The target is a peptidyl-prolyl cis-trans isomerase.

Target sequence: MRSFITLLCSLTALTFSACQSSSQSTKSAAEPKESSSQVEAPIVTDIDIALYTSAGVIEAKLYASKTPVTVANFLNLAQRGYYNGLRFHRVIPDFMIQGGDPYGTGAGGPGYRFEDEFHPALRHNRAGIFSMANAGPGTNGSQFFITHKATSWLDQRHSVFGEVTKGQSVVNKIRQGATIERIEILDSTDALFAQQARRIAAWNRVLVANGY

Starting minibinder sequence: QTDREKIKEYLLKTLDKDVEEFKKALKDLKKIGISKEEILSGVSSYIGMGLDEELKELFKKAYFDAIEEVYKDQ

Modelled complex:
Amino acid sequence: MRSFITLLCSLTALTFSACQSSSQSTKSAAEPKESSSQVEAPIVTDIDIALYTSAGVIEAKLYASKTPVTVANFLNLAQRGYYNGLRFHRVIPDFMIQGGDPYGTGAGGPGYRFEDEFHPALRHNRAGIFSMANAGPGTNGSQFFITHKATSWLDQRHSVFGEVTKGQSVVNKIRQGATIERIEILDSTDALFAQQARRIAAWNRVLVANGY
Amino acid sequence: QTDREKIKEYLLKTLDKDVEEFKKALKDLKKIGISKEEILSGVSSYIGMGLDEELKELFKKAYFDAIEEVYKDQ
């Protein structure tokens, strides 16, 4: 019971996901005076993680180069400890394991939602796919799932953002109620977080307001 | 026969148990002040992955009835 109370305090202000960027169409002003030099943005490469669970360790590659918004969301939540202690609240045999809900019911999320991110090379075509749970188009939050096998009917409906590289046997052993103990990020996030800095700042305002 | 059909059968067989566990969690959330409206706004993200539209409506009804039952004094 105490862990529920601790987790749920962060959700008391969750009534908002109204943060919406306004239009960017302004007059065609030529650019600023700062034309000194253009530093090319660092190339965003995929990022490995270790997901420590009560059933063992799952190693994965997250496709930051293909789905940078979705991977930035996941890694920002992970580095803030958002997933620590959360359960895989929905486990369906021979289908997938789903977690990342601070309520442990499927009804919760981080207080914000963001758009789907589909990439032609990323499909639910095998075991070990990391993909976002949602409530329909553009409703991504914190909940995600990892497949037990191909689930191709989910293609173009759920944003694939990673794959298991080691520990599919752990994914297959996880039962409902197993916990995420922590997520270790094994590569630098600097390029990704710089690229997504405005989104992360907006998300973090919501997360701080909710006690994360 | 198909993996999708097996998933549907599993979900139907376990629906009552899953709804009872959901109600237990809802009672705890209600005690700490989480509103019915907040639960309603989020619950549909849980329902229906792997189901066709007919089964989604069945599951929505079961889960929404559970919310109404737990929050009926409000």

All structures and binding verdicts here are computed predictions, and none has been measured experimentally.

## Candidate 1

Q: How does Asp3Thr + Glu38Ile + Tyr46Glu compare with the starting binder, our first reference?

A: It is a far poorer predicted binder, with no reliable placement on the target. In the reference, Asp3 forms a salt bridge with target Lys149, Glu38 hydrogen-bonds to target Tyr103, and Tyr46 rests against target His89, Arg90, Thr105 and Gly106. Removing both acidic side chains and the ring together may cost too much.

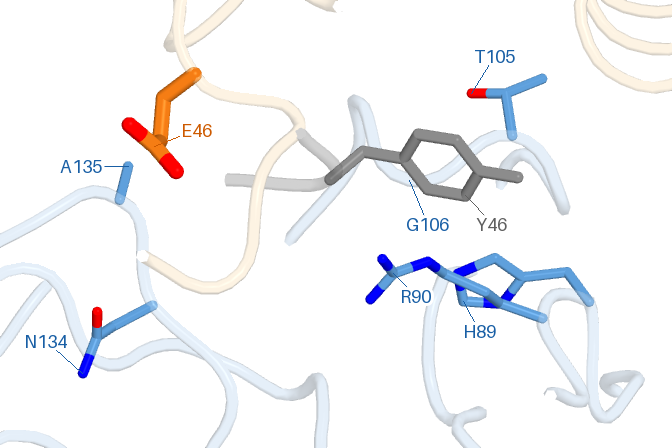
Tyr46Glu, overlaid on the reference pose, near target His89, Arg90 and Gly106, with the old side chain gray, the new orange and the target blue. Only one of the repeated predictions is pictured each time, with dashes for its possible hydrogen bonds; only those that persist from model to model count as bonds in the text.

## Candidate 2

Q: What does Asp3Glu + Asp28Phe do?

A: The calculation disfavors it. In the first helix, the longer Glu3 keeps the salt bridge to target Lys149 and reaches Trp153, but Phe28 loses the aspartate's contact with target Met1. Binder Ser45 also loses its hydrogen bond to target Gly106, so the cost may lie away from position 3.

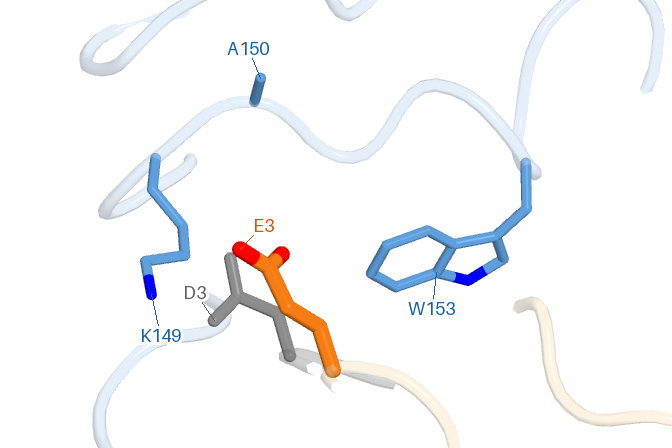
Asp3Glu beside target Lys149 and Trp153.

## Candidate 3

Q: How does Ile7Val + Gly42Ala + Met49Val fare?

A: It is far superior by the score and becomes the reference. Val7 keeps isoleucine's contacts with target Phe95 and Trp153, while Ala42 has little contact. In the binder's loop, Val49 still sits against target Phe95, Met96, Phe145 and Leu154, trading His158 and a backbone hydrogen bond to Arg90 for Gln98 and Ala133. A compact, branched side chain may suit this greasy pocket, though the binder also shifts and credit cannot be assigned.

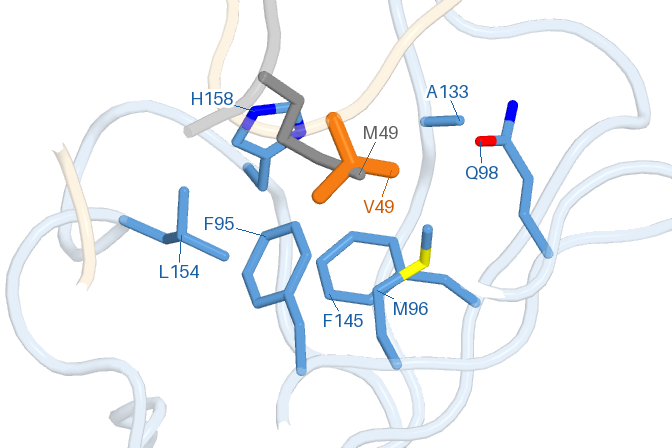
Met49Val among target Phe95, Met96 and Phe145.

## Candidate 4

Q: What follows from Tyr10Ile + Tyr46Asp?

A: The calculation strongly disfavors it and finds no dependable pose. Binder Tyr10 had covered target Ile92 and Pro93 and hydrogen-bonded to the Val91 backbone, while Tyr46 had bonded to target Arg90 and touched Gly106. An acid at 46 might seem a match for arginine, but both tried so far sacrifice the ring's broad surface.

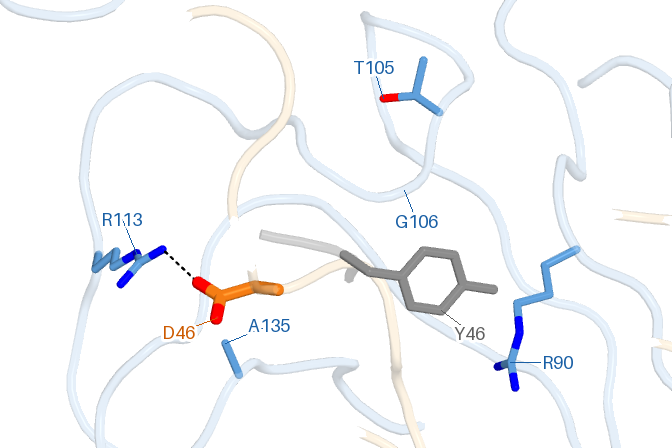
Tyr46Asp near target Arg90 and Gly106.

## Candidate 5

Q: Where does Arg4Glu + Ile47Ala land?

A: It is inferior by the score. Glu4 turns a like-charge encounter with target Arg157 into a salt bridge. In the loop, Ala47 preserves backbone hydrogen bonds to target Gln98 and Gly106 but loses Ala133 and Gln143. Binder Ser44 also lets go of target Arg113, and these losses may outweigh the charge pairing.

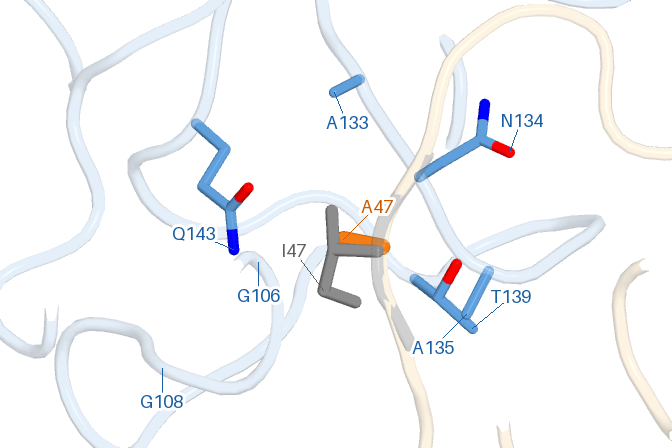
Ile47Ala near target Ala133, Asn134 and Gln143.

## Candidate 6

Q: What about Ser44Lys + Ile47Ala?

A: It is expected to be a weaker binder. Ala47 sheds the same contacts as before. In the second helix, Lys44 loses serine's hydrogen bond to target Arg113, plausibly because two positive groups pair poorly, although binder Ser45 picks up that partner.

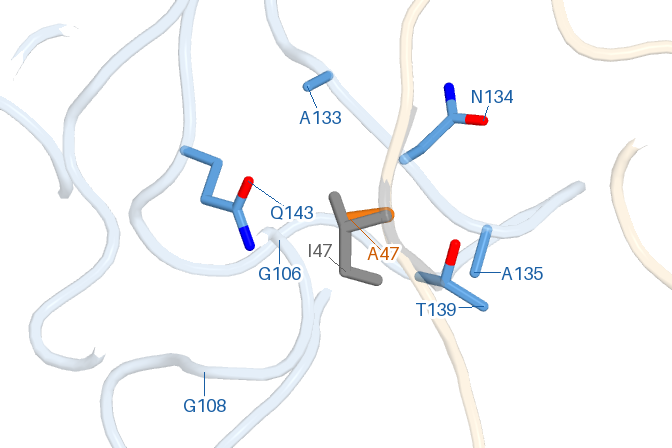
Ile47Ala with target Gly106, Ala133 and Gln143.

## Candidate 7

Q: And Ser45Asn + Ile47Ala?

A: The calculation favors it, making it the reference. Ser45 only grazed the target, whereas Asn45 hydrogen-bonds to target Arg113, a natural partner for an amide oxygen. The binder shifts, Ala47 loses target Gln143 but keeps Ala133, and Val49 gains a backbone bond to target Arg90. Alanine at 47 thus seems to depend on its accompanying substitution.

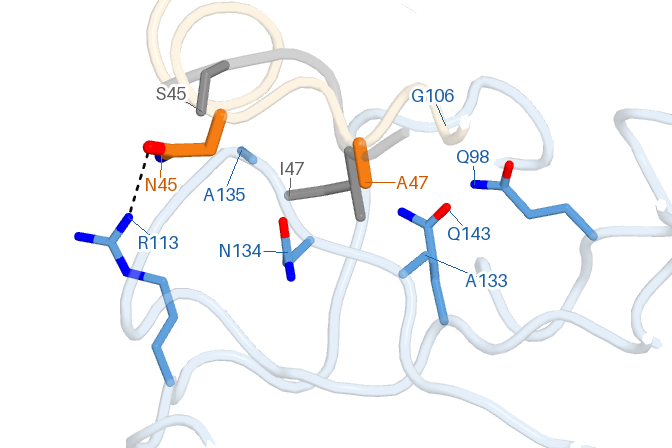
Ser45Asn + Ile47Ala near target Arg113, Gln98 and Ala133.

## Candidate 8

Q: What comes of Glu21Leu + Asn45Gly + Val49Ala?

A: It is predicted to diminish binding sharply. Position 21 had little contact to lose, but Gly45 drops the bond to target Arg113. Ala49 retains target Phe95, Met96 and Phe145 while losing Gln98, Ala133 and the Arg90 bond as the pose moves. A lone methyl group may underfill the pocket.

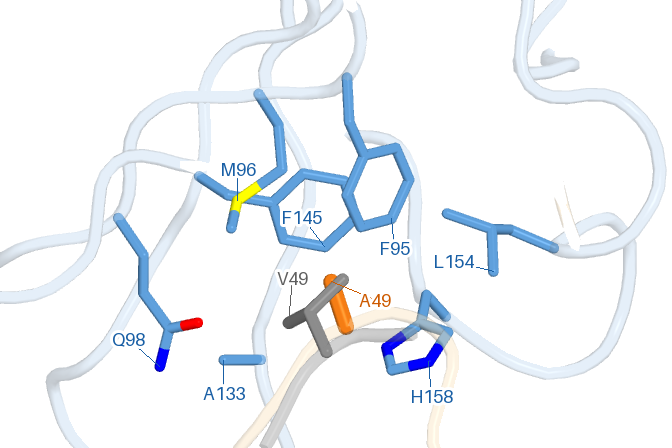
Val49Ala among target Phe95, Gln98 and Phe145.

## Candidate 9

Q: How does Arg4Lys + Leu11Glu + Ala42Gly compare?

A: It is a poorer predicted binder. Lys4 remains a positive charge near target Arg157. Glu11 keeps target Ile92 and adds a salt bridge to Arg90, but binder Val49 loses its own bond to that arginine. Gly42 gives up alanine's packing against target Tyr103 and Ala107, and may also loosen the second helix.

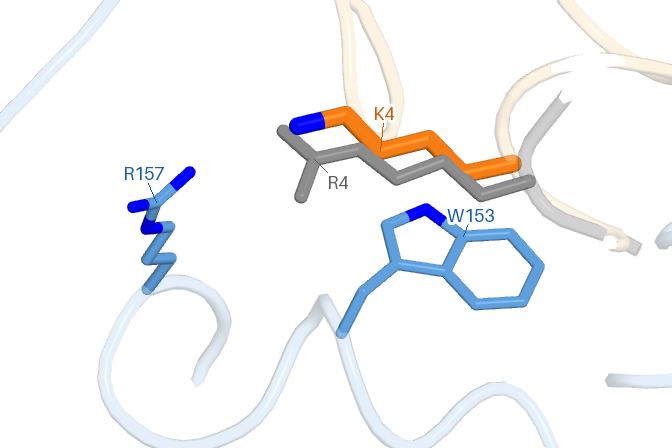
Arg4Lys beside target Trp153 and Arg157.

## Candidate 10

Q: What is the verdict on Ala25Val + Ala42Pro + Asn45Tyr?

A: It is far inferior by the score. Val25 gains packing against target Thr105, but Pro42 leaves target Tyr103 and Ala107, and Tyr45 swaps the hydrogen bond to target Arg113 for contact with Ala135. Proline cannot donate a backbone hydrogen bond, so helix distortion may contribute to the shifted pose.

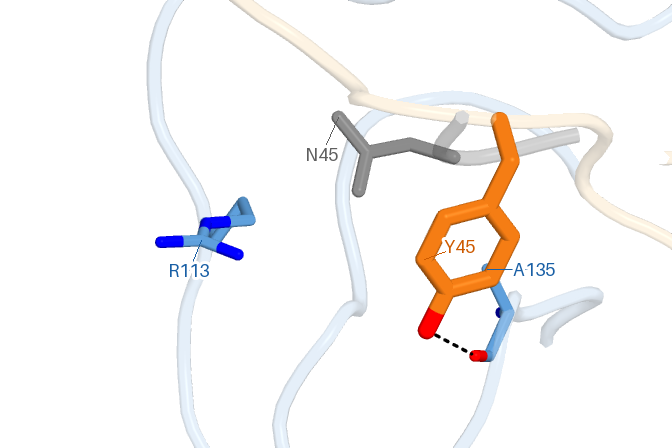
Asn45Tyr near target Arg113 and Ala135.

## Candidate 11

Q: What happens with Phe22Ser + Ile34Phe + Ala47Thr?

A: It is expected to be a much weaker binder. Thr47 adds target Gln143 to alanine's contacts, and Phe34 finds target Phe4. However, the small, polar Ser22 abandons target Thr105, the binder moves, and Val49 loses its bond to target Arg90. Losing the ring at 22 is one plausible cause.

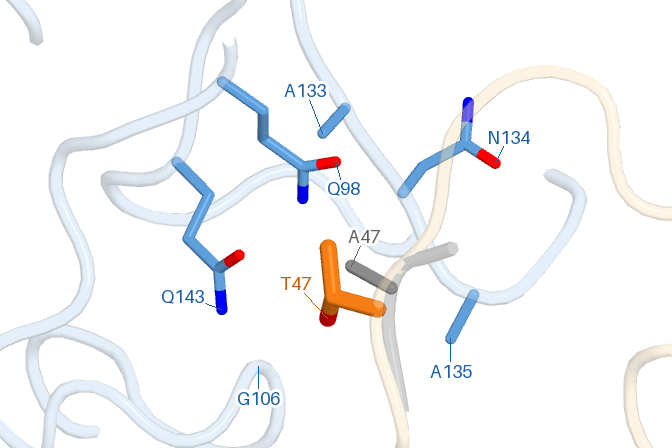
Ala47Thr near target Gln98, Asn134 and Gln143.

## Candidate 12

Q: How does Asp3Gln + Val7Leu + Leu29Tyr turn out?

A: It is heavily disfavored by the calculation, which cannot place it with confidence. All three positions lie in the first helix. Neutral Gln3 cannot reproduce the salt bridge to target Lys149. Leu7 might crowd target Phe95 and Trp153, and Tyr29 might crowd target Tyr103, where smaller side chains had fitted.

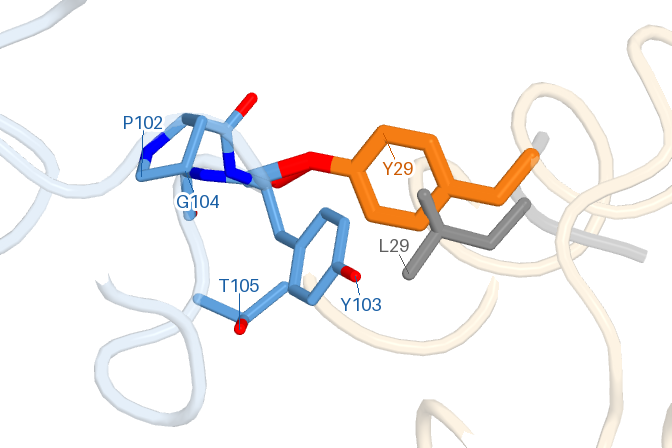
Leu29Tyr beside target Tyr103 and Thr105.

## Candidate 13

Q: What results from Ala47His + Val49Asp + Lys56Gln?

A: It is a far poorer predicted binder, lacking a trustworthy pose. Binder Lys56 had hardly any contact, making the loop the likelier culprit. Asp49 would bury a charge among target Phe95, Met96 and Phe145, while a rigid His47 might not fit where alanine met target Ala133 and Asn134.

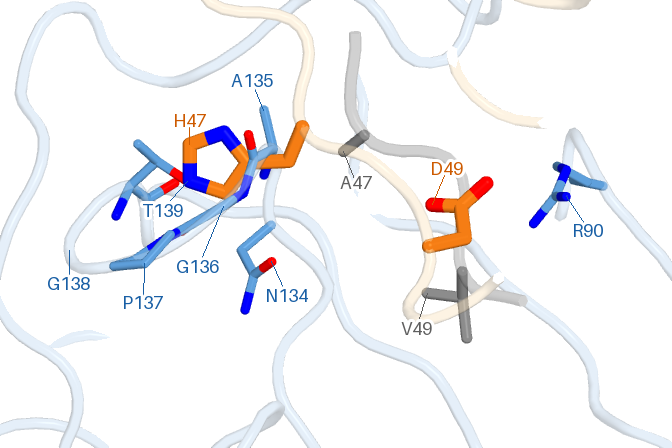
Ala47His + Val49Asp, overlaid on the reference pose, near target Arg90, Asn134 and Thr139.

## Candidate 14

Q: What is the effect of Leu29Ile + Val43Leu + Gly48Asp?

A: It is about level by the score, so the reference stays. The hydrophobic swaps preserve position 29's contact with target Tyr103 and position 43's light brush with target Ala107. Asp48 adds a backbone hydrogen bond to target Asn134, perhaps offset by binder Val49 losing target Arg90 and Gln98.

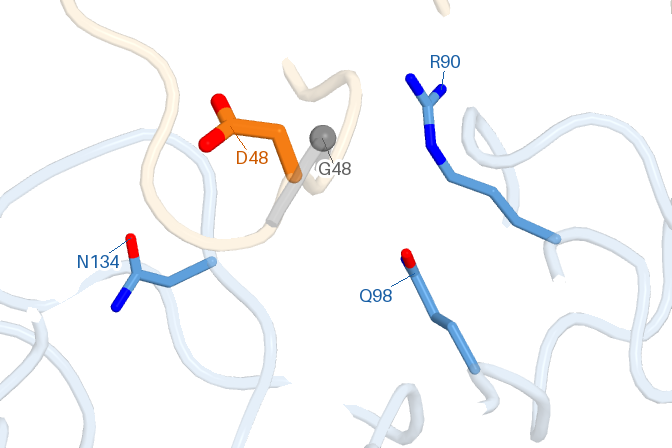
Gly48Asp near target Arg90, Gln98 and Asn134.

## Candidate 15

Q: How does Glu21Asn + Ile32Lys + Ala47Gln perform?

A: It is predicted to boost binding and becomes the reference. Positions 21 and 32 make little or no contact before or after. Gln47 keeps alanine's interactions, reaches target Ala135 and Gln143, and hydrogen-bonds to the Thr139 backbone, although binder Asn45 releases target Arg113. Glutamine's flexible reach and polar tip are the likeliest explanation, though it is not tested alone.

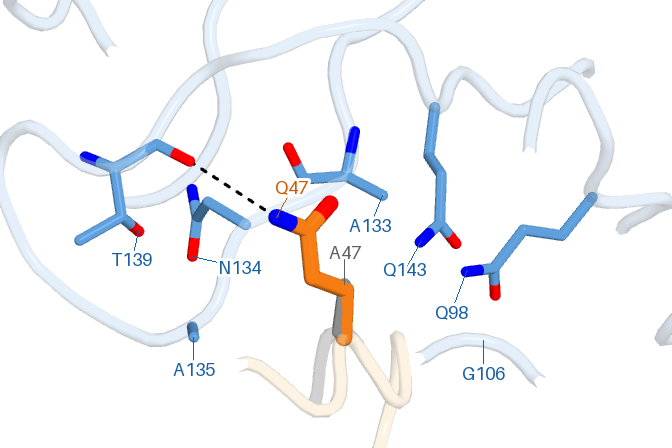
Ala47Gln among target Ala135, Thr139 and Gln143.

## What the predictions favor

Candidate 15 is the best overall and a far better predicted binder than the start. It carries Ile7Val + Glu21Asn + Ile32Lys + Gly42Ala + Ser45Asn + Ile47Gln + Met49Val.

Final sequence: QTDREKVKEYLLKTLDKDVENFKKALKDLKKKGISKEEILSAVSNYQGVGLDEELKELFKKAYFDAIEEVYKDQ

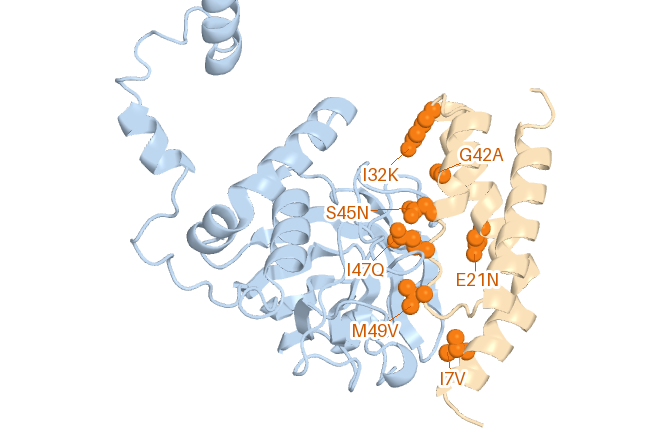
The final complex, with the target pale blue, the binder pale orange and side chains that differ from the start as orange spheres.

Since substitutions always come in groups, these preferences are inferences. At the binder's loop, the predictions favor a compact hydrophobe, Val49, in the pocket of target Phe95, Met96 and Phe145. They also favor a long polar Gln47 reaching target Thr139, with its backbone bonded to target Gln98 and Gly106, and an aromatic Tyr46 next door.

Along the helices, the favored designs keep Asp3 near target Lys149, Val7 against target Phe95 and Trp153, Tyr10 over target Ile92 and Pro93, and Phe22 on target Thr105. Modest nonpolar side chains at 29 and 42 meet target Tyr103. Asn45 is retained, although its bond to target Arg113 does not persist.

The predictions argue against acids at 46 or 49, alanine at 49, glycine or proline at 42, and stripping the rings from 10 or 22. Added salt bridges at 4 and 11 appear in disfavored candidates, so a new charge pair is best weighed against the packing and hydrogen bonds lost alongside it.